# Mutations in an antibody Fv modelled against archaeal ribosomal protein L23

The target is an archaeal L23, a protein of the large (50S) ribosomal subunit. The site is mostly helical and combines two stretches of the chain, with hydrophobic side chains lying among charged ones. All structures and effects on binding described here are predictions, plausible estimates that have not been measured.

Target sequence: MVSNKKYKGSKHVLSMKSLIPSHREKRRYLLLKGKDLKKNFTNAIKEFVGILGLSEASPMWVKENIVSVNRKSLDKVKASLAIYSEKIELIKVSGTLKSLN

Starting antibody Fv: VH: EVQLQESGPSLVKPSQTLSLTCSVTGDSDTSDWWSWIRKFPGNKLEYMGYIVNIDYTLYHPSLKSRISITRDTSKNQYYLQLNSVTTEDTATYYCARGGFEYWGQGTSVTVSS VL: DIVLTQSPATLSVTPGDSVSLSCRASQSIGDALHWYQQKSHESPRLLIKYNGARKSGIPSRFSGSGSGTDFTLSINSVETEDFGMYFCQQNGVEIKTFGGGTKLEIK

Numbering is sequential along each chain, and antibody residues are marked heavy or light. At the start, the heavy chain lies against target Phe48 and the stretch from Asp75 to Ile83, while the light chain meets Glu47 to Leu52 and also Lys76. Each design is made from the running best and compared with it.

## 1. Heavy p.Asp32Thr and p.Trp33Leu

With these two CDR-H1 mutations, the design scores below the starting Fv, which remains the running best. Heavy Asp32 only grazes target Ile83, whereas heavy Trp33 rests against Phe48 and Ile83. The mutant has no reliable pose. Losing the broad indole surface is a plausible cause, but the two mutations cannot be separated here.

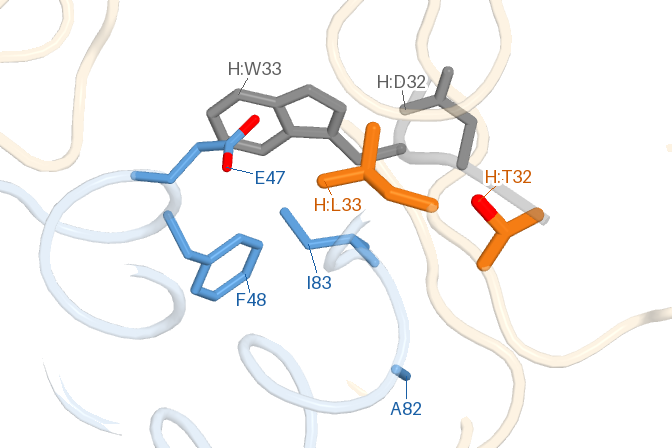
Heavy p.Asp32Thr and p.Trp33Leu near target Glu47, Phe48, Ala82 and Ile83, with old side chains gray, new ones orange and target residues blue. The close-ups each come from a single predicted structure, whose polar contacts are dashed; the description keeps to bonds found in a majority of the models.

## 2. Light p.Val93Thr

The predicted effect of light p.Val93Thr is positive, and this design becomes the running best. In CDR-L3, both valine and threonine lie against target Leu52. Threonine keeps the branched shape while replacing a methyl with a hydroxyl, but the unchanged contact does not explain the gain.

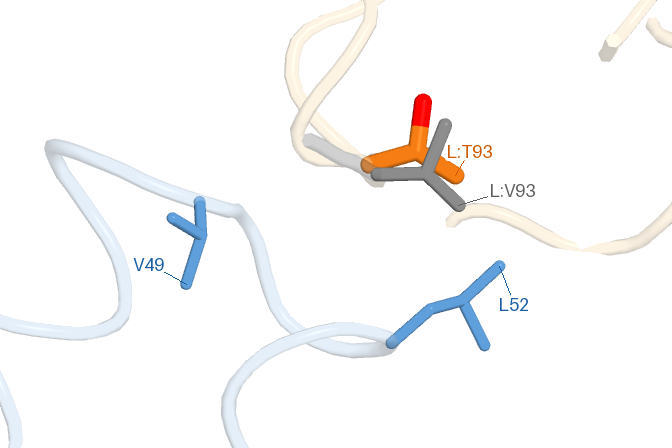
Light p.Val93Thr beside target Val49 and Leu52.

## 3. Light p.Lys96Arg

Light p.Lys96Arg is computed to be unfavorable and is not kept. In CDR-L3, the lysine donates a hydrogen bond to the backbone of target Phe48. Arginine retains it and also reaches the backbone of Glu47, so the contacts do not account for the decline. An added hydrogen bond need not improve a design.

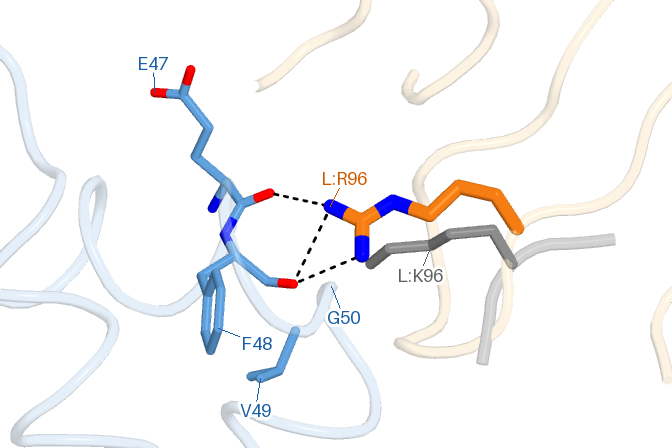
Light p.Lys96Arg with target residues Glu47 to Gly50.

## 4. Light p.Asn91Asp and p.Glu94Ser

This pair of CDR-L3 mutations scores far below the running best and is dropped. Light Asn91 hydrogen-bonds to the backbone of target Glu47. Light Glu94 pairs backbones with Val49, lies against Val49 and Lys76, and forms a salt bridge with Lys76.

The mutant cannot be placed with confidence. Aspartate lacks the amide donor of asparagine and brings negative charge near Glu47, while serine cannot form the salt bridge. Either change could be responsible.

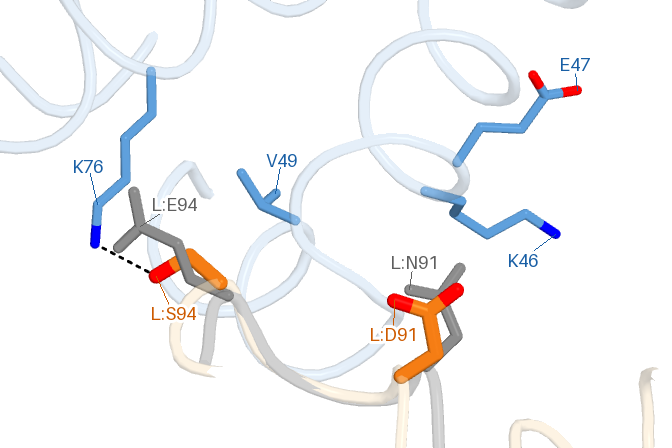
Light p.Asn91Asp and p.Glu94Ser near target Lys46, Glu47, Val49 and Lys76.

## 5. Heavy p.Ile54Met and light p.Gly92His

Together, these mutations have a negative predicted effect, and neither is retained. In CDR-H2, heavy Ile54 touches target Lys78 and Ala79, but methionine makes no stable contact, and heavy Tyr56 loses Asp75 and Ala79.

In CDR-L3, light His92 preserves the glycine's backbone hydrogen bonds to target Ile51 and Leu52 and adds packing against both. The light chain also gains contacts with Lys46 and Glu47. The heavy-chain losses may outweigh these gains.

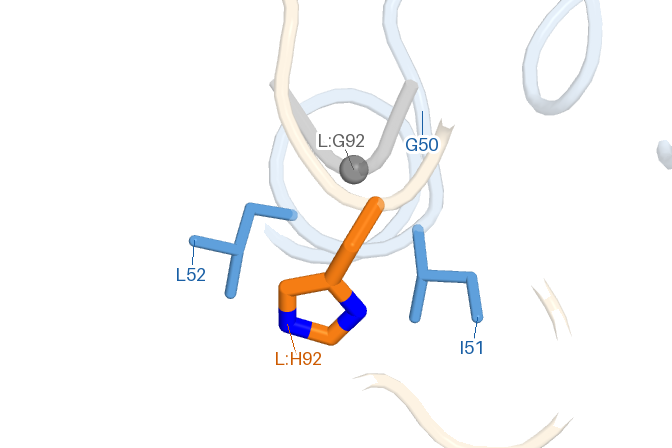
Light p.Gly92His beside target Gly50, Ile51 and Leu52.

## 6. Heavy p.Tyr56Phe and light p.Gly92Tyr

The design carrying both mutations scores above the running best and replaces it. Heavy Phe56, lacking the hydroxyl, gives up target Asp75 but keeps Phe48, Lys76 and Ala79. Light Tyr92 maintains the backbone bonds and lays its ring against Ile51 and Leu52.

Elsewhere, heavy Trp33 reaches target Glu47, light Ala32 meets Ile51, and light Lys49 regains the salt bridge to Glu47 seen in the starting Fv. Light Thr93 leaves Leu52. Covering the hydrophobic pair may help, although histidine does so too, and neither mutation can be credited alone.

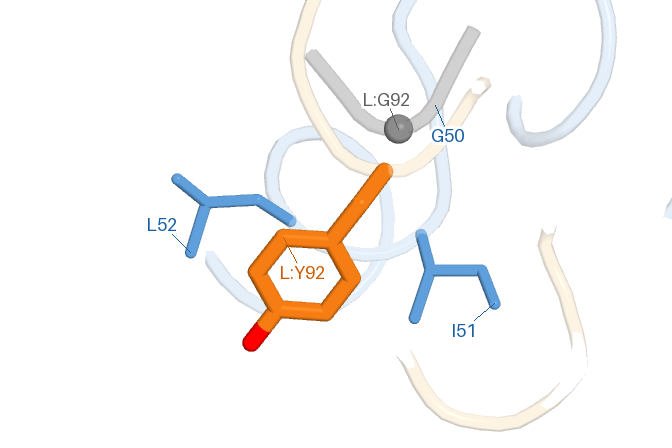
Light p.Gly92Tyr beside target Gly50, Ile51 and Leu52.

## 7. Heavy p.Phe56Met

Heavy p.Phe56Met is computed to be favorable and is carried forward. Methionine keeps the contacts with target Phe48, Lys76 and Ala79 and recovers Asp75. The original tyrosine touches the same residues, so any particular advantage of methionine may lie in how its flexible, nonpolar chain fits this surface.

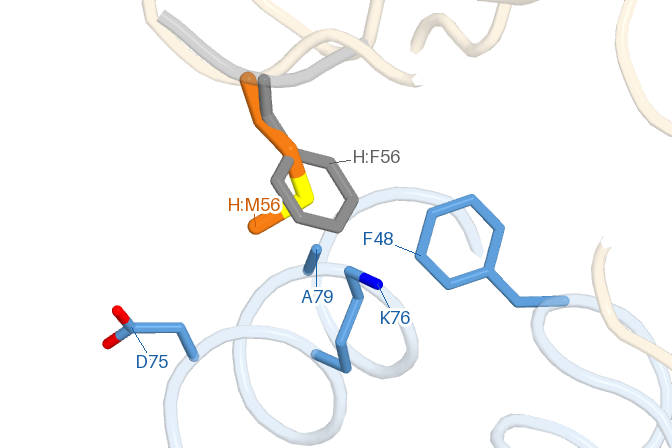
Heavy p.Phe56Met among target Phe48, Asp75, Lys76 and Ala79.

## 8. Heavy p.Tyr50Ser and light p.Tyr92Trp

For this combination the predicted effect is negative, leaving design 7 as the running best. The heavy Tyr50 ring in CDR-H2 rests on target Phe48, whereas the small serine has no lasting contact. Heavy Met56 also loses Asp75. Light Trp92 reproduces the tyrosine's contacts with Ile51 and Leu52, so uncovering Phe48 is the likelier, though unproven, cause.

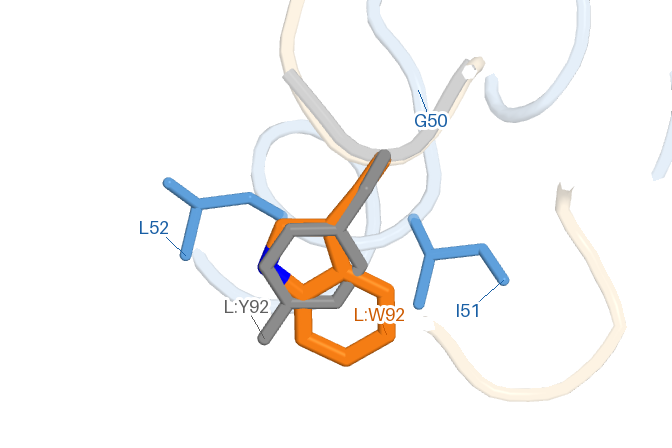
Light p.Tyr92Trp beside target Gly50, Ile51 and Leu52.

## 9. Heavy p.Val52Leu

Heavy p.Val52Leu scores about level with the running best and is not adopted. Both CDR-H2 side chains touch target Phe48 and Ile83, suggesting room for either aliphatic residue. A close approach of like charges, between heavy Glu101 and target Glu47, disappears without evident benefit.

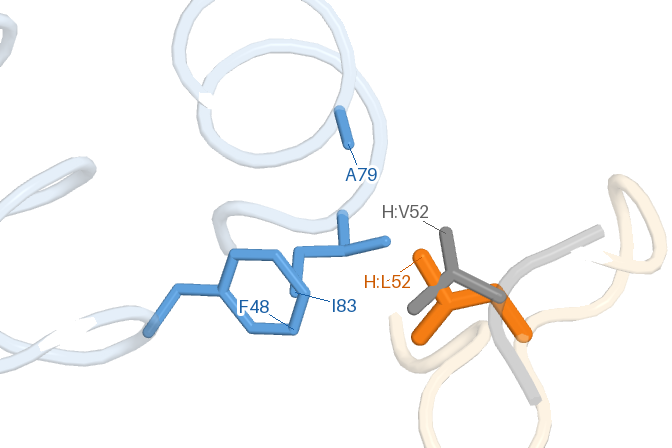
Heavy p.Val52Leu near target Phe48, Ala79 and Ile83.

## 10. Heavy p.Trp33Phe

The predicted effect of heavy p.Trp33Phe is strongly negative, so tryptophan stays. Phenylalanine still meets target Phe48 and Ile83 but no longer reaches Glu47, and heavy Met56 loses Asp75. Relief of the like-charge approach between heavy Glu101 and target Glu47 does not compensate. The position appears to need the full breadth of the indole, consistent with the leucine variant in design 1.

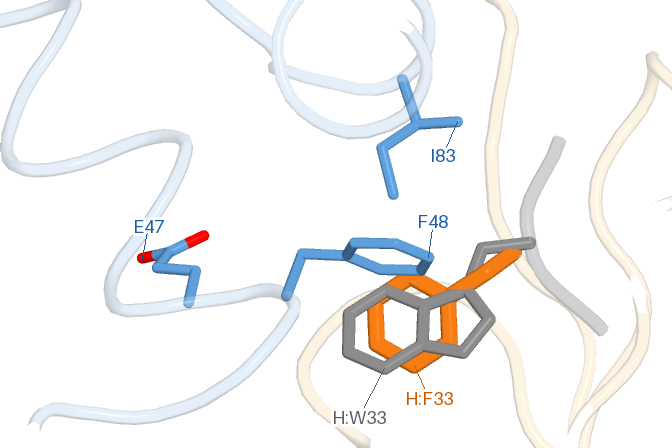
Heavy p.Trp33Phe against target Glu47, Phe48 and Ile83.

## 11. Heavy p.Tyr50Arg and p.Met56Asn

These CDR-H2 mutations are jointly computed to be unfavorable and are discarded. Both original residues lie against target Phe48, with heavy Met56 also covering Asp75, Lys76 and Ala79. The mutant adopts a different pose, in which heavy Arg50 brushes target Val62 and heavy Asn56 meets Leu97. Polar replacements probably suit the hydrophobic patch around Phe48 poorly.

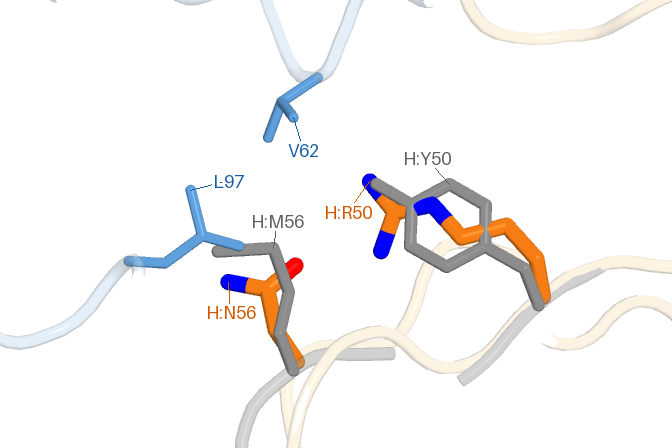
Heavy p.Tyr50Arg and p.Met56Asn near target Val62 and Leu97, with the old binder laid onto the new pose.

## 12. Light p.Glu94Leu

With light p.Glu94Leu, the design scores far below the running best, and glutamate is retained. Leucine preserves the backbone bond to target Val49 and the packing on Val49 and Lys76, but cannot form the salt bridge to Lys76. The bridge from light Lys49 to target Glu47 also disappears. Because the packing survives, the result points to the importance of the negative charge, which design 4 also removes.

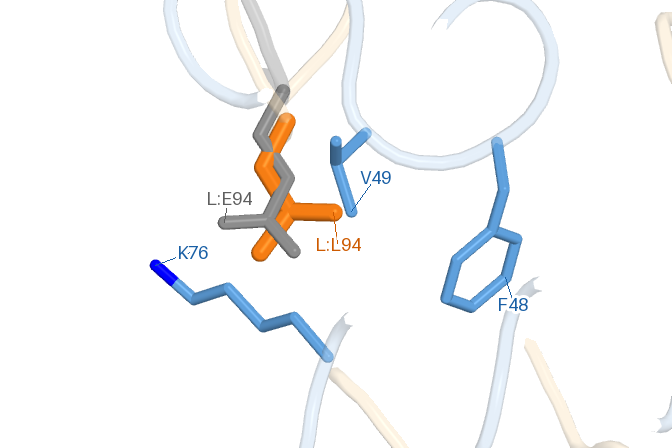
Light p.Glu94Leu near target Phe48, Val49 and Lys76.

## 13. Light p.Ala53Asn

Light p.Ala53Asn is computed to be essentially neutral, and the running best is unchanged. Neither residue at this CDR-L2 position makes a persistent target contact, which probably explains why the added amide matters so little.

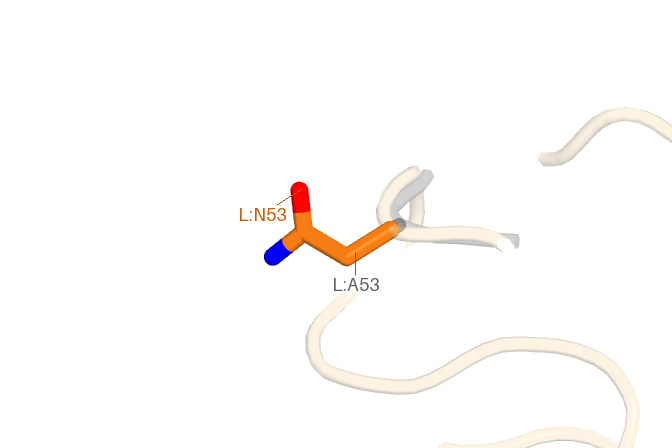
Light p.Ala53Asn, with no target residue near enough to be drawn.

## 14. Light p.Tyr50Trp and p.Lys96Arg

The predicted effect of this pair is positive, and it gives a new running best. In CDR-L2, light Tyr50 touches only target Lys46. Tryptophan extends over Lys46, Glu47 and Ile51 and hydrogen-bonds to Glu47. Light Arg96 again adds the backbone of Glu47 to that of Phe48.

Arginine alone is unfavorable in design 3, which suggests that tryptophan supplies the gain. However, the background has changed since then, and tryptophan is not tested alone.

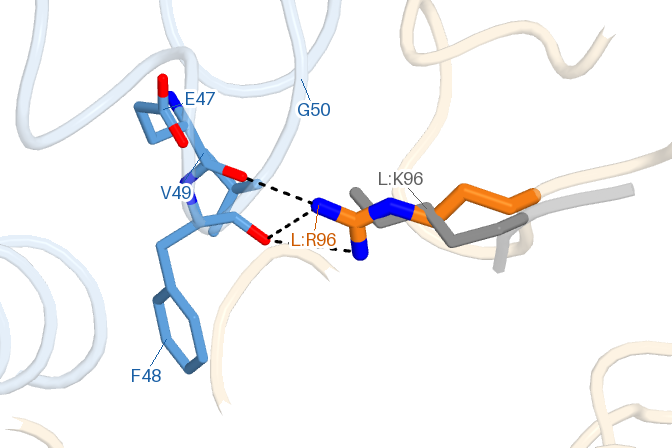
Light p.Lys96Arg with target residues Glu47 to Gly50.

## 15. Heavy p.Asp32Gly and light p.Arg96Leu

This design scores far below the running best and is set aside. Heavy Gly32, like aspartate, only skims target Ile83. Light Leu96 has no side-chain donor and loses the bonds to the Glu47 and Phe48 backbone. Light Asn91 also loses its bond to the backbone of target Lys46, although light Asp31 gains a salt bridge to that lysine. The missing hydrogen bonds are the likelier cause, but glycine could also loosen CDR-H1.

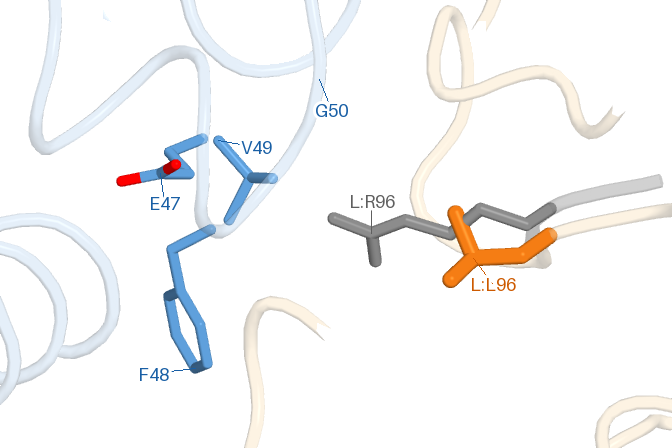
Light p.Arg96Leu with target residues Glu47 to Gly50.

## The best design and what the target favors

Design 14 is the best overall, scoring far above the starting Fv with a confidently predicted interface. It carries heavy p.Tyr56Met and light p.Tyr50Trp, p.Gly92Tyr, p.Val93Thr and p.Lys96Arg.

Final antibody Fv: VH: EVQLQESGPSLVKPSQTLSLTCSVTGDSDTSDWWSWIRKFPGNKLEYMGYIVNIDMTLYHPSLKSRISITRDTSKNQYYLQLNSVTTEDTATYYCARGGFEYWGQGTSVTVSS VL: DIVLTQSPATLSVTPGDSVSLSCRASQSIGDALHWYQQKSHESPRLLIKWNGARKSGIPSRFSGSGSGTDFTLSINSVETEDFGMYFCQQNYTEIRTFGGGTKLEIK

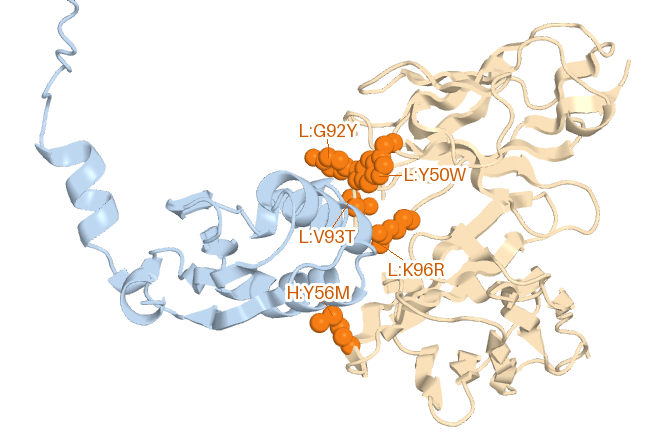
The whole final complex, with the target pale blue, the binder pale orange and side chains that differ from the start shown as orange spheres.

The predictions favor hydrophobic cover for target Phe48, provided by tryptophan at heavy 33, tyrosine at heavy 50 and valine or leucine at heavy 52. Methionine suits heavy 56, where it finally rests on target Asp75 and Lys76. Around target Ile51 and Leu52, the favored arrangement has tryptophan at light 50 and tyrosine at light 92, though each arrives with another mutation.

On the polar side, the predictions favor glutamate at light 94 opposite target Lys76, and retain light Lys49 opposite Glu47. Donors at light 91 and 96, here asparagine and arginine, serve the target backbone from Lys46 to Phe48. The changes to avoid are shrinking heavy Trp33 and removing the charge of light Glu94. Evidence from paired mutations also argues against small or polar residues around target Phe48 and against removing those backbone-binding donors.